# Side-chain replacements in a minibinder against elongation factor 1-beta

The target is elongation factor 1-beta from a Thermoprotei archaeon: MSGGRVLVVVKVYPESPEVSIEDLIERIKSVLPQNISLEKSEIEEIGFGIKILRAYIVMPEEYEGGTSDIENKLLSTEGVSQIEIEYVTRLPS

The starting design is a helical minibinder of 90 residues: SGLSIDERIELLRRVYRAAERLYRRNLSSGSLSEEERRVFEEFSDYAEAEGHPKLARMLRRELASGKPIRGLRLIMEAARNAIRELEARR

Predicted structure:
């Protein structure tokens, strides 16, 4: 069926330890278009007190600009240092 | 073969200074040098020994990818945090 959904799992690296993950989540929600949703967010501690945000973003499979547009929006978000797409998968209809 | 708190701090300060120097040099470049490889490997080994295998794996992936900037920043942040924690225990 056309009109499927895609899950994009993204690791978001804060610019510094002082950046609140809660603030990042709200900022990310504000930069995403209405047809793209942040379905889930997790804080991952990777060592020595470093926290990263794992964002589960759902978008239409036919979204114009694809994951590149999402990456650009996330990279332009205040407090974000780097972005890594962990994986992309098609959701069941 | 365990390191004392003071030895850990000295190692981490050396790693931090090396990573910072490399980071400044590579702000616009992604090429890897032998010094960068040694810094990544040394800190990855330290992180694994300290019980942080996720960070060690991430750094080894960064090294393998040939894009040192993110990894160098992570090393600097992790080393700084580790020094602060060790100093609080001294």

The site spans target strand residues Tyr13, Pro14, Glu44 to Gly47, Ile50, Ser81, Gln82 and Glu84, and loop residues Glu15 to Glu18, Phe48 and Gly49. In the starting design, helices 2, 3 and 4 surround target Phe48, and binder Leu55 forms a backbone-to-backbone hydrogen bond with target Ile46.

All structures and binding outcomes here are computed, and none has been tested by experiment. Each mutant is compared with the parent, the best design up to that point.

## Arg70→Lys

Predicted affinity is essentially unchanged. In a binder loop, Arg70 lies against target Tyr13 and Gln82 and forms a salt bridge with Glu84. Lysine instead touches target Ser81 and hydrogen-bonds to its backbone. Binder Arg61 takes over the bridge to Glu84, which may offset the loss. The starting design remains the parent.

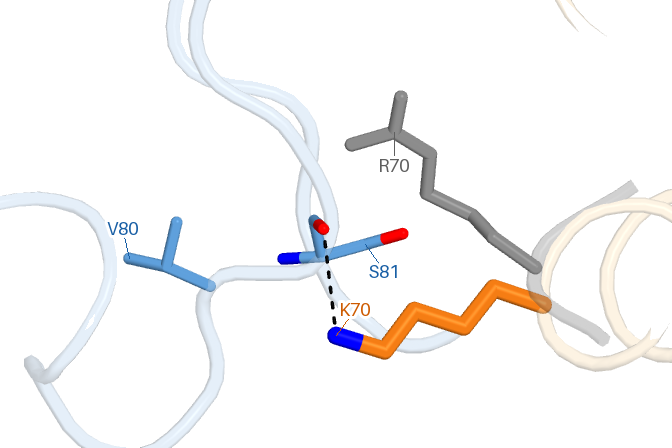
Arg70→Lys near target Val80 and Ser81, with the old side chain gray, the new one orange and target residues blue. These views use one predicted model apiece and draw its polar contacts as dashes; the description keeps to bonds found in a majority of the models.

## Met58→Ile

The mutant ranks level with the parent and is not kept. Met58, on helix 3, touches target Tyr13 and Ile46, while the shorter, branched isoleucine reaches only Ile46. Either nonpolar side chain appears adequate on this hydrophobic patch.

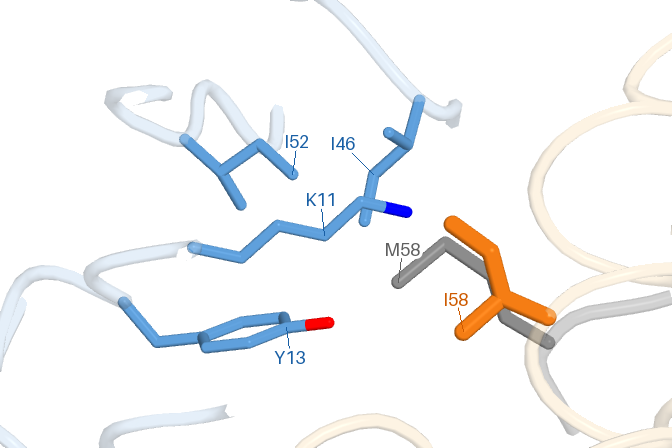
Met58→Ile with target Lys11, Tyr13, Ile46 and Ile52.

## Leu74→Lys + Ala78→Ile

This mutant is inferior by the score and is discarded. In the parent's helix 4, Leu74 rests on target Tyr13 and Ile50, and Ala78 on Phe48. The mutant has no reliably modelled binding position. A charge on a nonpolar surface or crowding beside Phe48 could be responsible, but the two are not separated.

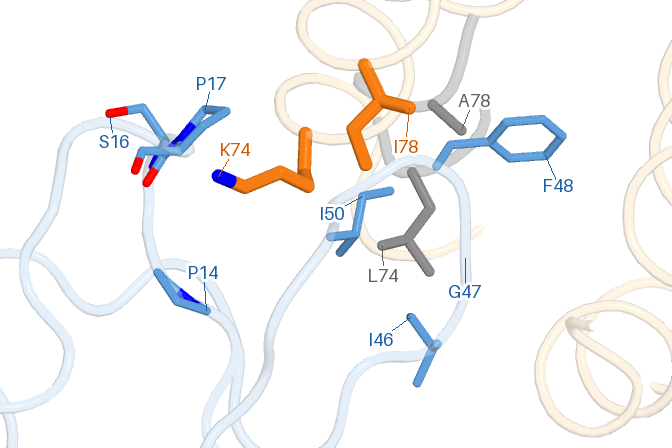
Leu74→Lys + Ala78→Ile overlaid on the parent's pose, near target Pro14, Phe48 and Ile50.

## His52→Lys + Arg70→Lys

Predicted affinity rises, and the mutant becomes the parent. Loop residue Lys52 covers target Gly47 and Phe48 as histidine did. Lys70 exchanges arginine's contacts for a salt bridge with target Glu15. The binder shifts, bringing its Leu55 against target Gly47 and Ile50 and moving its Arg61 and Glu62 away from like charges.

Arg70→Lys alone is neutral, so the gain presumably needs Lys52, either by itself or in combination. Extra positive charge may suit this acidic site.

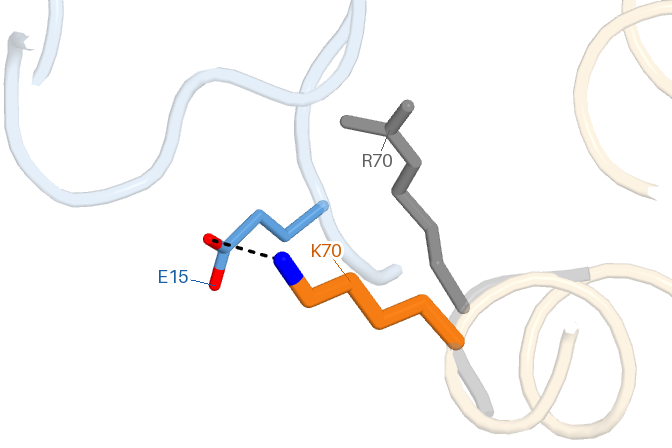
The Arg70→Lys replacement of the double mutant beside target Glu15, with the old binder overlaid on the new pose.

## Arg73→Tyr

The mutant ranks lower and is dropped. Arg73, on helix 4, forms a salt bridge with target Glu18, whereas tyrosine lies against Ser16 and Pro17. Either the lost charge pair or a poor fit of the rigid ring against this loop could account for the decline.

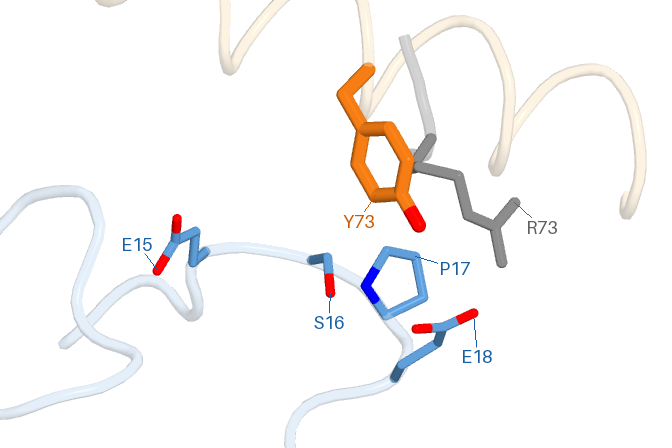
Arg73→Tyr beside the target loop from Glu15 to Glu18.

## Leu55→Ile + Glu77→Arg

Predicted affinity falls sharply, so the parent stays. Leu55 on helix 3 contacts target Ile46, Gly47, Phe48 and Ile50, and Glu77 on helix 4 contacts Pro17 and Ile50. No dependable complex is obtained for the mutant. Isoleucine branches close to the backbone and may fit poorly in leucine's enclosed position, although an effect of arginine cannot be excluded.

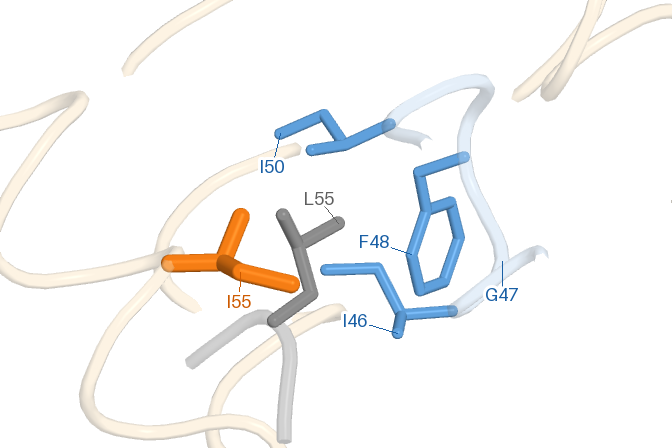
Leu55→Ile from the double mutant, with target Ile46, Gly47, Phe48 and Ile50.

## Phe40→Leu

The mutant is superior by the score and is carried forward. Neither side chain at this helix 2 position contacts the target consistently. Elsewhere, binder Lys54, Glu62 and Arg73 gain contact with target Glu44, Gln82 and Ser16, respectively, while binder Leu55 loses Gly47 and Ile50. Altered packing between the binder's helices is a plausible cause, but the contacts do not establish it.

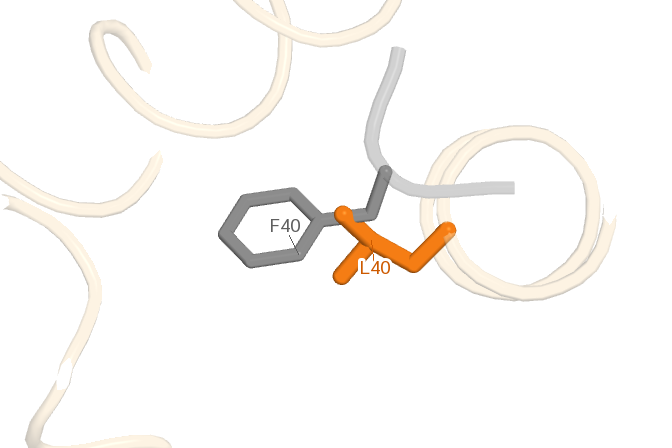
Phe40→Leu, with no target residue close enough to be drawn.

## Gly71→Ala + Leu74→Asp

Predicted affinity holds steady, and neither replacement is kept. Loop residue Gly71 only grazes target Glu15 and Ser81, and alanine adds a marginal contact with Pro14. Asp74 retains leucine's contacts with target Ser16 and Ile50 but loses Pro14. Aspartate resembles leucine in its branching and can hydrogen-bond to serine, which may explain why it is tolerated, at least alongside Ala71.

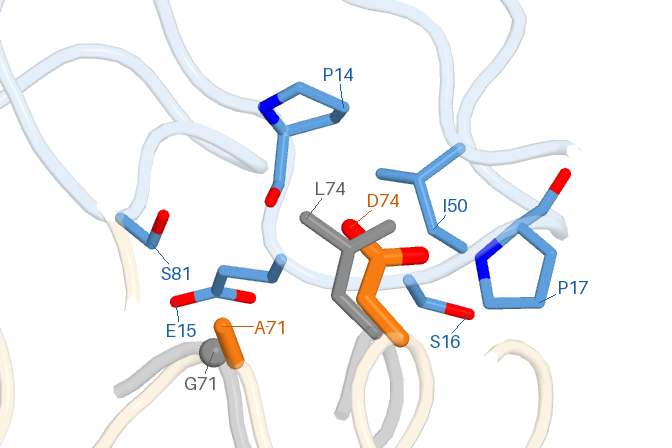
Gly71→Ala + Leu74→Asp with target Pro14 to Pro17, Ile50 and Ser81.

## Glu77→Gln

The score does not distinguish this mutant from the parent, which stays. Glutamine lies against target Pro17 and Ile50 just as glutamate does. Both partners are nonpolar, so the charge probably contributes little.

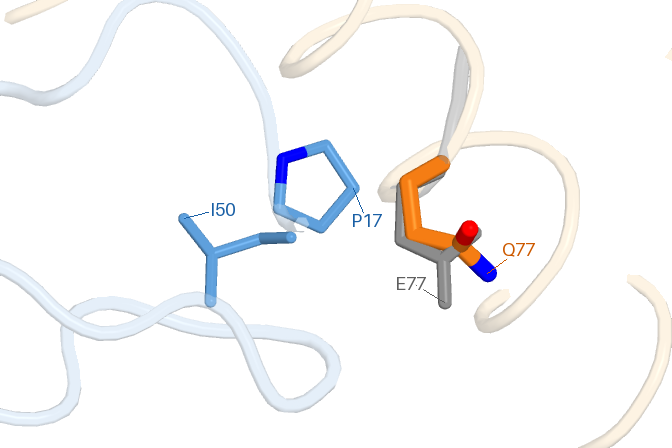
Glu77→Gln with target Pro17 and Ile50.

## Glu77→Tyr

The mutant ranks about the same and is set aside. Tyrosine also contacts target Pro17 and Ile50. The position evidently has room for a ring, but the larger surface finds no new partner.

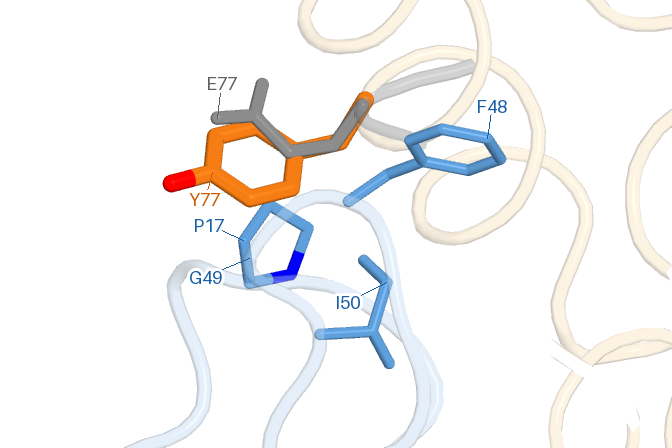
Glu77→Tyr with target Pro17, Phe48, Gly49 and Ile50.

## Arg73→Met

There is no appreciable change in predicted affinity, and arginine is retained. Methionine keeps the contact with target Ser16 but cannot form the salt bridge with Glu18. That bridge therefore seems dispensable, and tyrosine's earlier penalty more likely reflects its shape than its lack of charge.

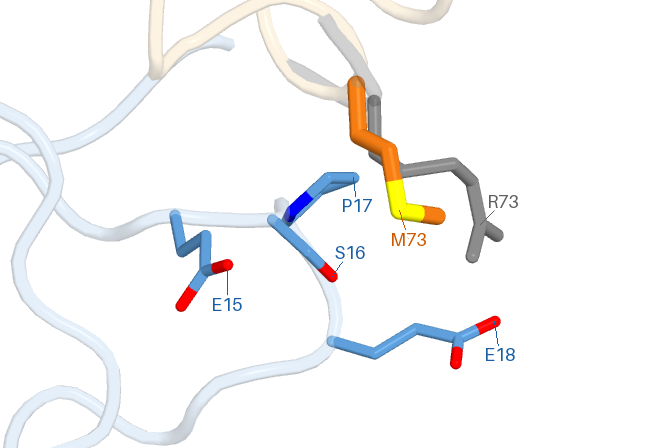
Arg73→Met beside target Glu15, Ser16, Pro17 and Glu18.

## Arg61→Phe

Mutant and parent are comparable by the score, so the parent stays. Arg61, on helix 3, hydrogen-bonds to target Gln82 and the Ile83 backbone and touches Glu84. Phenylalanine simply rests on Gln82, while binder Met58 regains contact with target Ile46. The added packing may compensate for the lost hydrogen bonds.

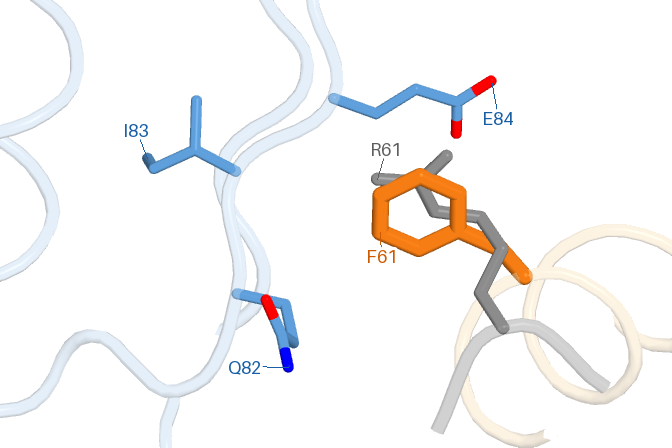
Arg61→Phe with target Gln82, Ile83 and Glu84.

## Met58→Tyr

The mutant ranks far lower and is rejected. Met58 sits against target Tyr13 in the parent, and with tyrosine the binder's placement becomes uncertain. The broad ring and its hydroxyl may not fit a space that has accepted methionine and isoleucine.

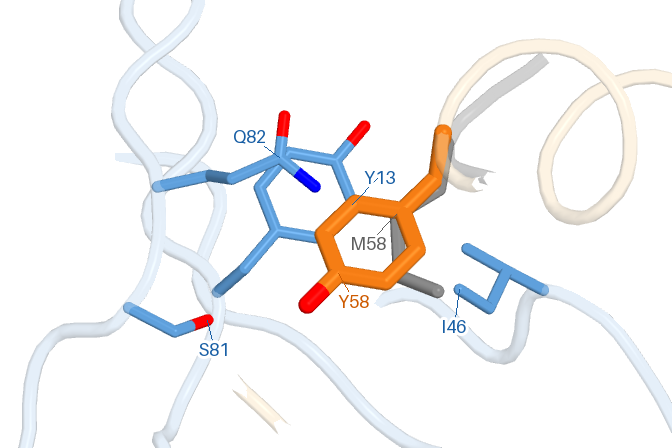
Met58→Tyr overlaid on the parent's pose, near target Tyr13, Ile46, Ser81 and Gln82.

## Lys54→Glu + Glu77→Met

Predicted affinity stays about level, and the pair is not adopted. Lys54, on helix 3, touches target Ile46 and forms a salt bridge with Glu44. Glutamate keeps the Ile46 contact and pairs with target Lys11 instead, but lies near the like charges of Glu44 and Glu84. Met77 adds target Gly49 to the existing Pro17 and Ile50 contacts.

Binder Arg61 gains a salt bridge with target Glu84, while binder Leu55 loses its backbone hydrogen bond. These gains and losses may cancel.

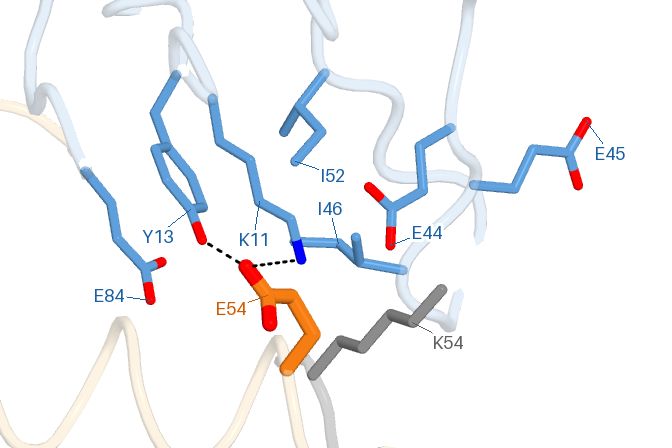
Lys54→Glu from the double mutant, with target Lys11, Glu44, Ile46 and Glu84.

## Met58→Gln

A large fall in predicted affinity rules out this mutant. Methionine's contact with target Tyr13 gives way to a complex that cannot be modelled with confidence. Glutamine is close to methionine in size, so polarity is the likely problem. Taken together, the replacements at 58 suggest a need for a nonpolar side chain of moderate bulk.

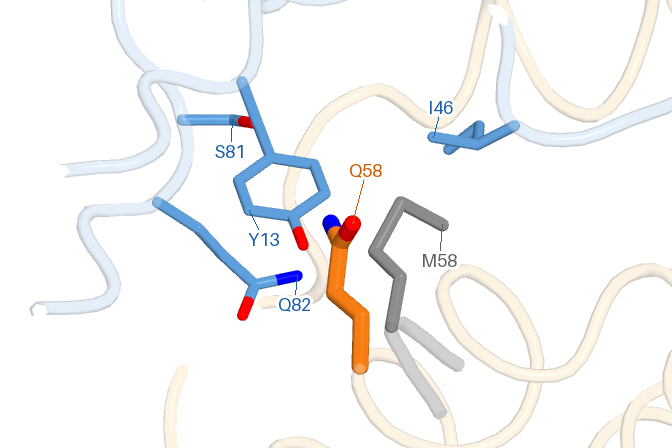
Met58→Gln overlaid on the parent's pose, near target Tyr13, Ile46, Ser81 and Gln82.

## Glu77→Asp

The ranking hardly moves, and glutamate stays. Although shorter, aspartate still reaches target Pro17 and Ile50. The tolerance of position 77 casts more suspicion on Leu55→Ile in the earlier pair, though arginine is never tested alone.

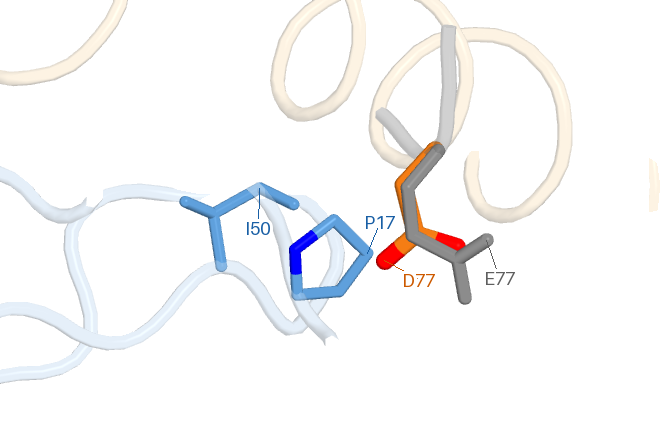
Glu77→Asp with target Pro17 and Ile50.

## Glu62→Gln

This mutant ranks higher and replaces the parent. Glu62, on helix 3, touches and hydrogen-bonds to target Gln82, and glutamine keeps the contact without the bond. Binder Arg61 trades its hydrogen bond to the target Ile83 backbone for a salt bridge with Glu84. Removing a negative charge near this acidic part of the target may be the benefit.

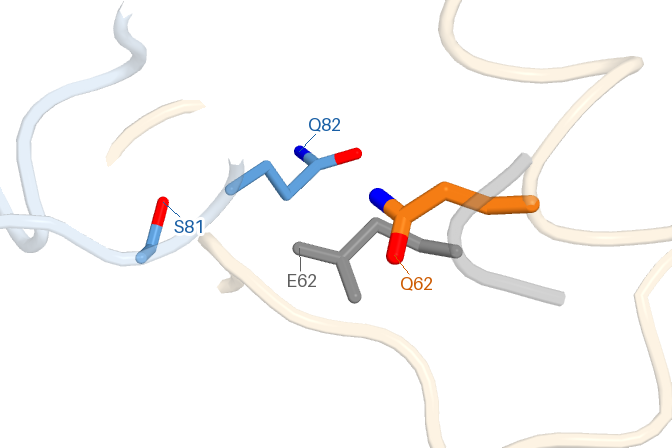
Glu62→Gln with target Ser81 and Gln82.

## Leu74→Ala

By the score, the mutant is markedly inferior, and leucine is retained. Leu74 spans target Pro14, Ser16, Pro17 and Ile50, and the alanine mutant has no well-defined binding position. A methyl group probably leaves this space unfilled. Given the earlier tolerance of aspartate, size and shape may matter more here than hydrophobicity alone.

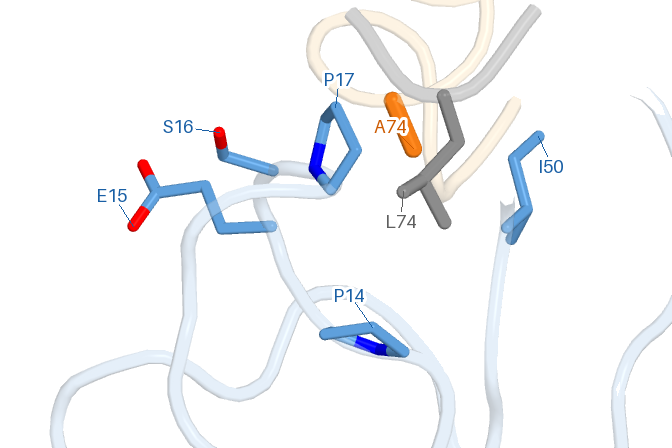
Leu74→Ala with target Pro14 to Pro17 and Ile50.

## Arg61→Glu

Predicted affinity is little affected, and the parent stands. Arginine's salt bridge with target Glu84 gives way to a close approach of two negative charges, while binder Gln62 gains a hydrogen bond to target Gln82. That bond may compensate, or solvent may screen the charges. The bridge is thus unlikely to explain the benefit of Glu62→Gln by itself.

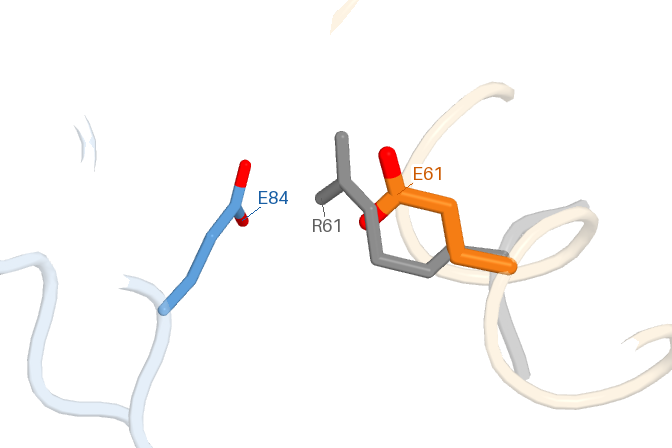
Arg61→Glu beside target Glu84.

## The best design

The best design carries Phe40→Leu + His52→Lys + Glu62→Gln + Arg70→Lys: SGLSIDERIELLRRVYRAAERLYRRNLSSGSLSEEERRVLEEFSDYAEAEGKPKLARMLRRQLASGKPIKGLRLIMEAARNAIRELEARR

It ranks far higher than the starting design, and its interface is predicted with confidence. Its Lys70 now lies against target Gln82, so the earlier bridge to Glu15 does not persist.

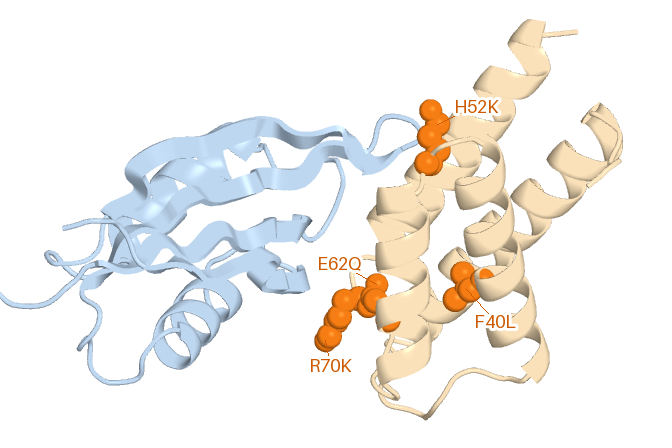
The final complex, with the target pale blue, the binder pale orange and side chains that differ from the start as orange spheres.

## What the target wants from a binder

The predictions favor enclosing target Phe48, here with binder Phe43, Tyr46, Glu50, Lys52, Leu55, Ala78, Asn81 and Ala82. Backbone hydrogen bonds accompany this packing, from binder Leu55 to target Ile46 and from binder Asn81 to target Phe48. Leu55 and the small Ala78 are best retained, although the evidence for each comes only from a double mutant.

The clearest preferences are at binder positions 58 and 74. Position 58, by target Tyr13 and Ile46, favors a medium-sized nonpolar residue such as methionine or isoleucine. Position 74 favors a side chain such as leucine that fills the space between target Pro14, Ser16, Pro17 and Ile50. The replacements to avoid are glutamine or tyrosine at 58, alanine at 74 and tyrosine at 73, along with the pairs Lys74 with Ile78 and Ile55 with Arg77.

Around this core, the predictions favor neutral glutamine over glutamate at binder position 62, lysines at 52 and 70 together, and leucine at 40, away from the interface. Positions 61 and 77 accept varied chemistry, and the salt bridges from 54, 61 and 73 can each be lost or exchanged with little predicted cost.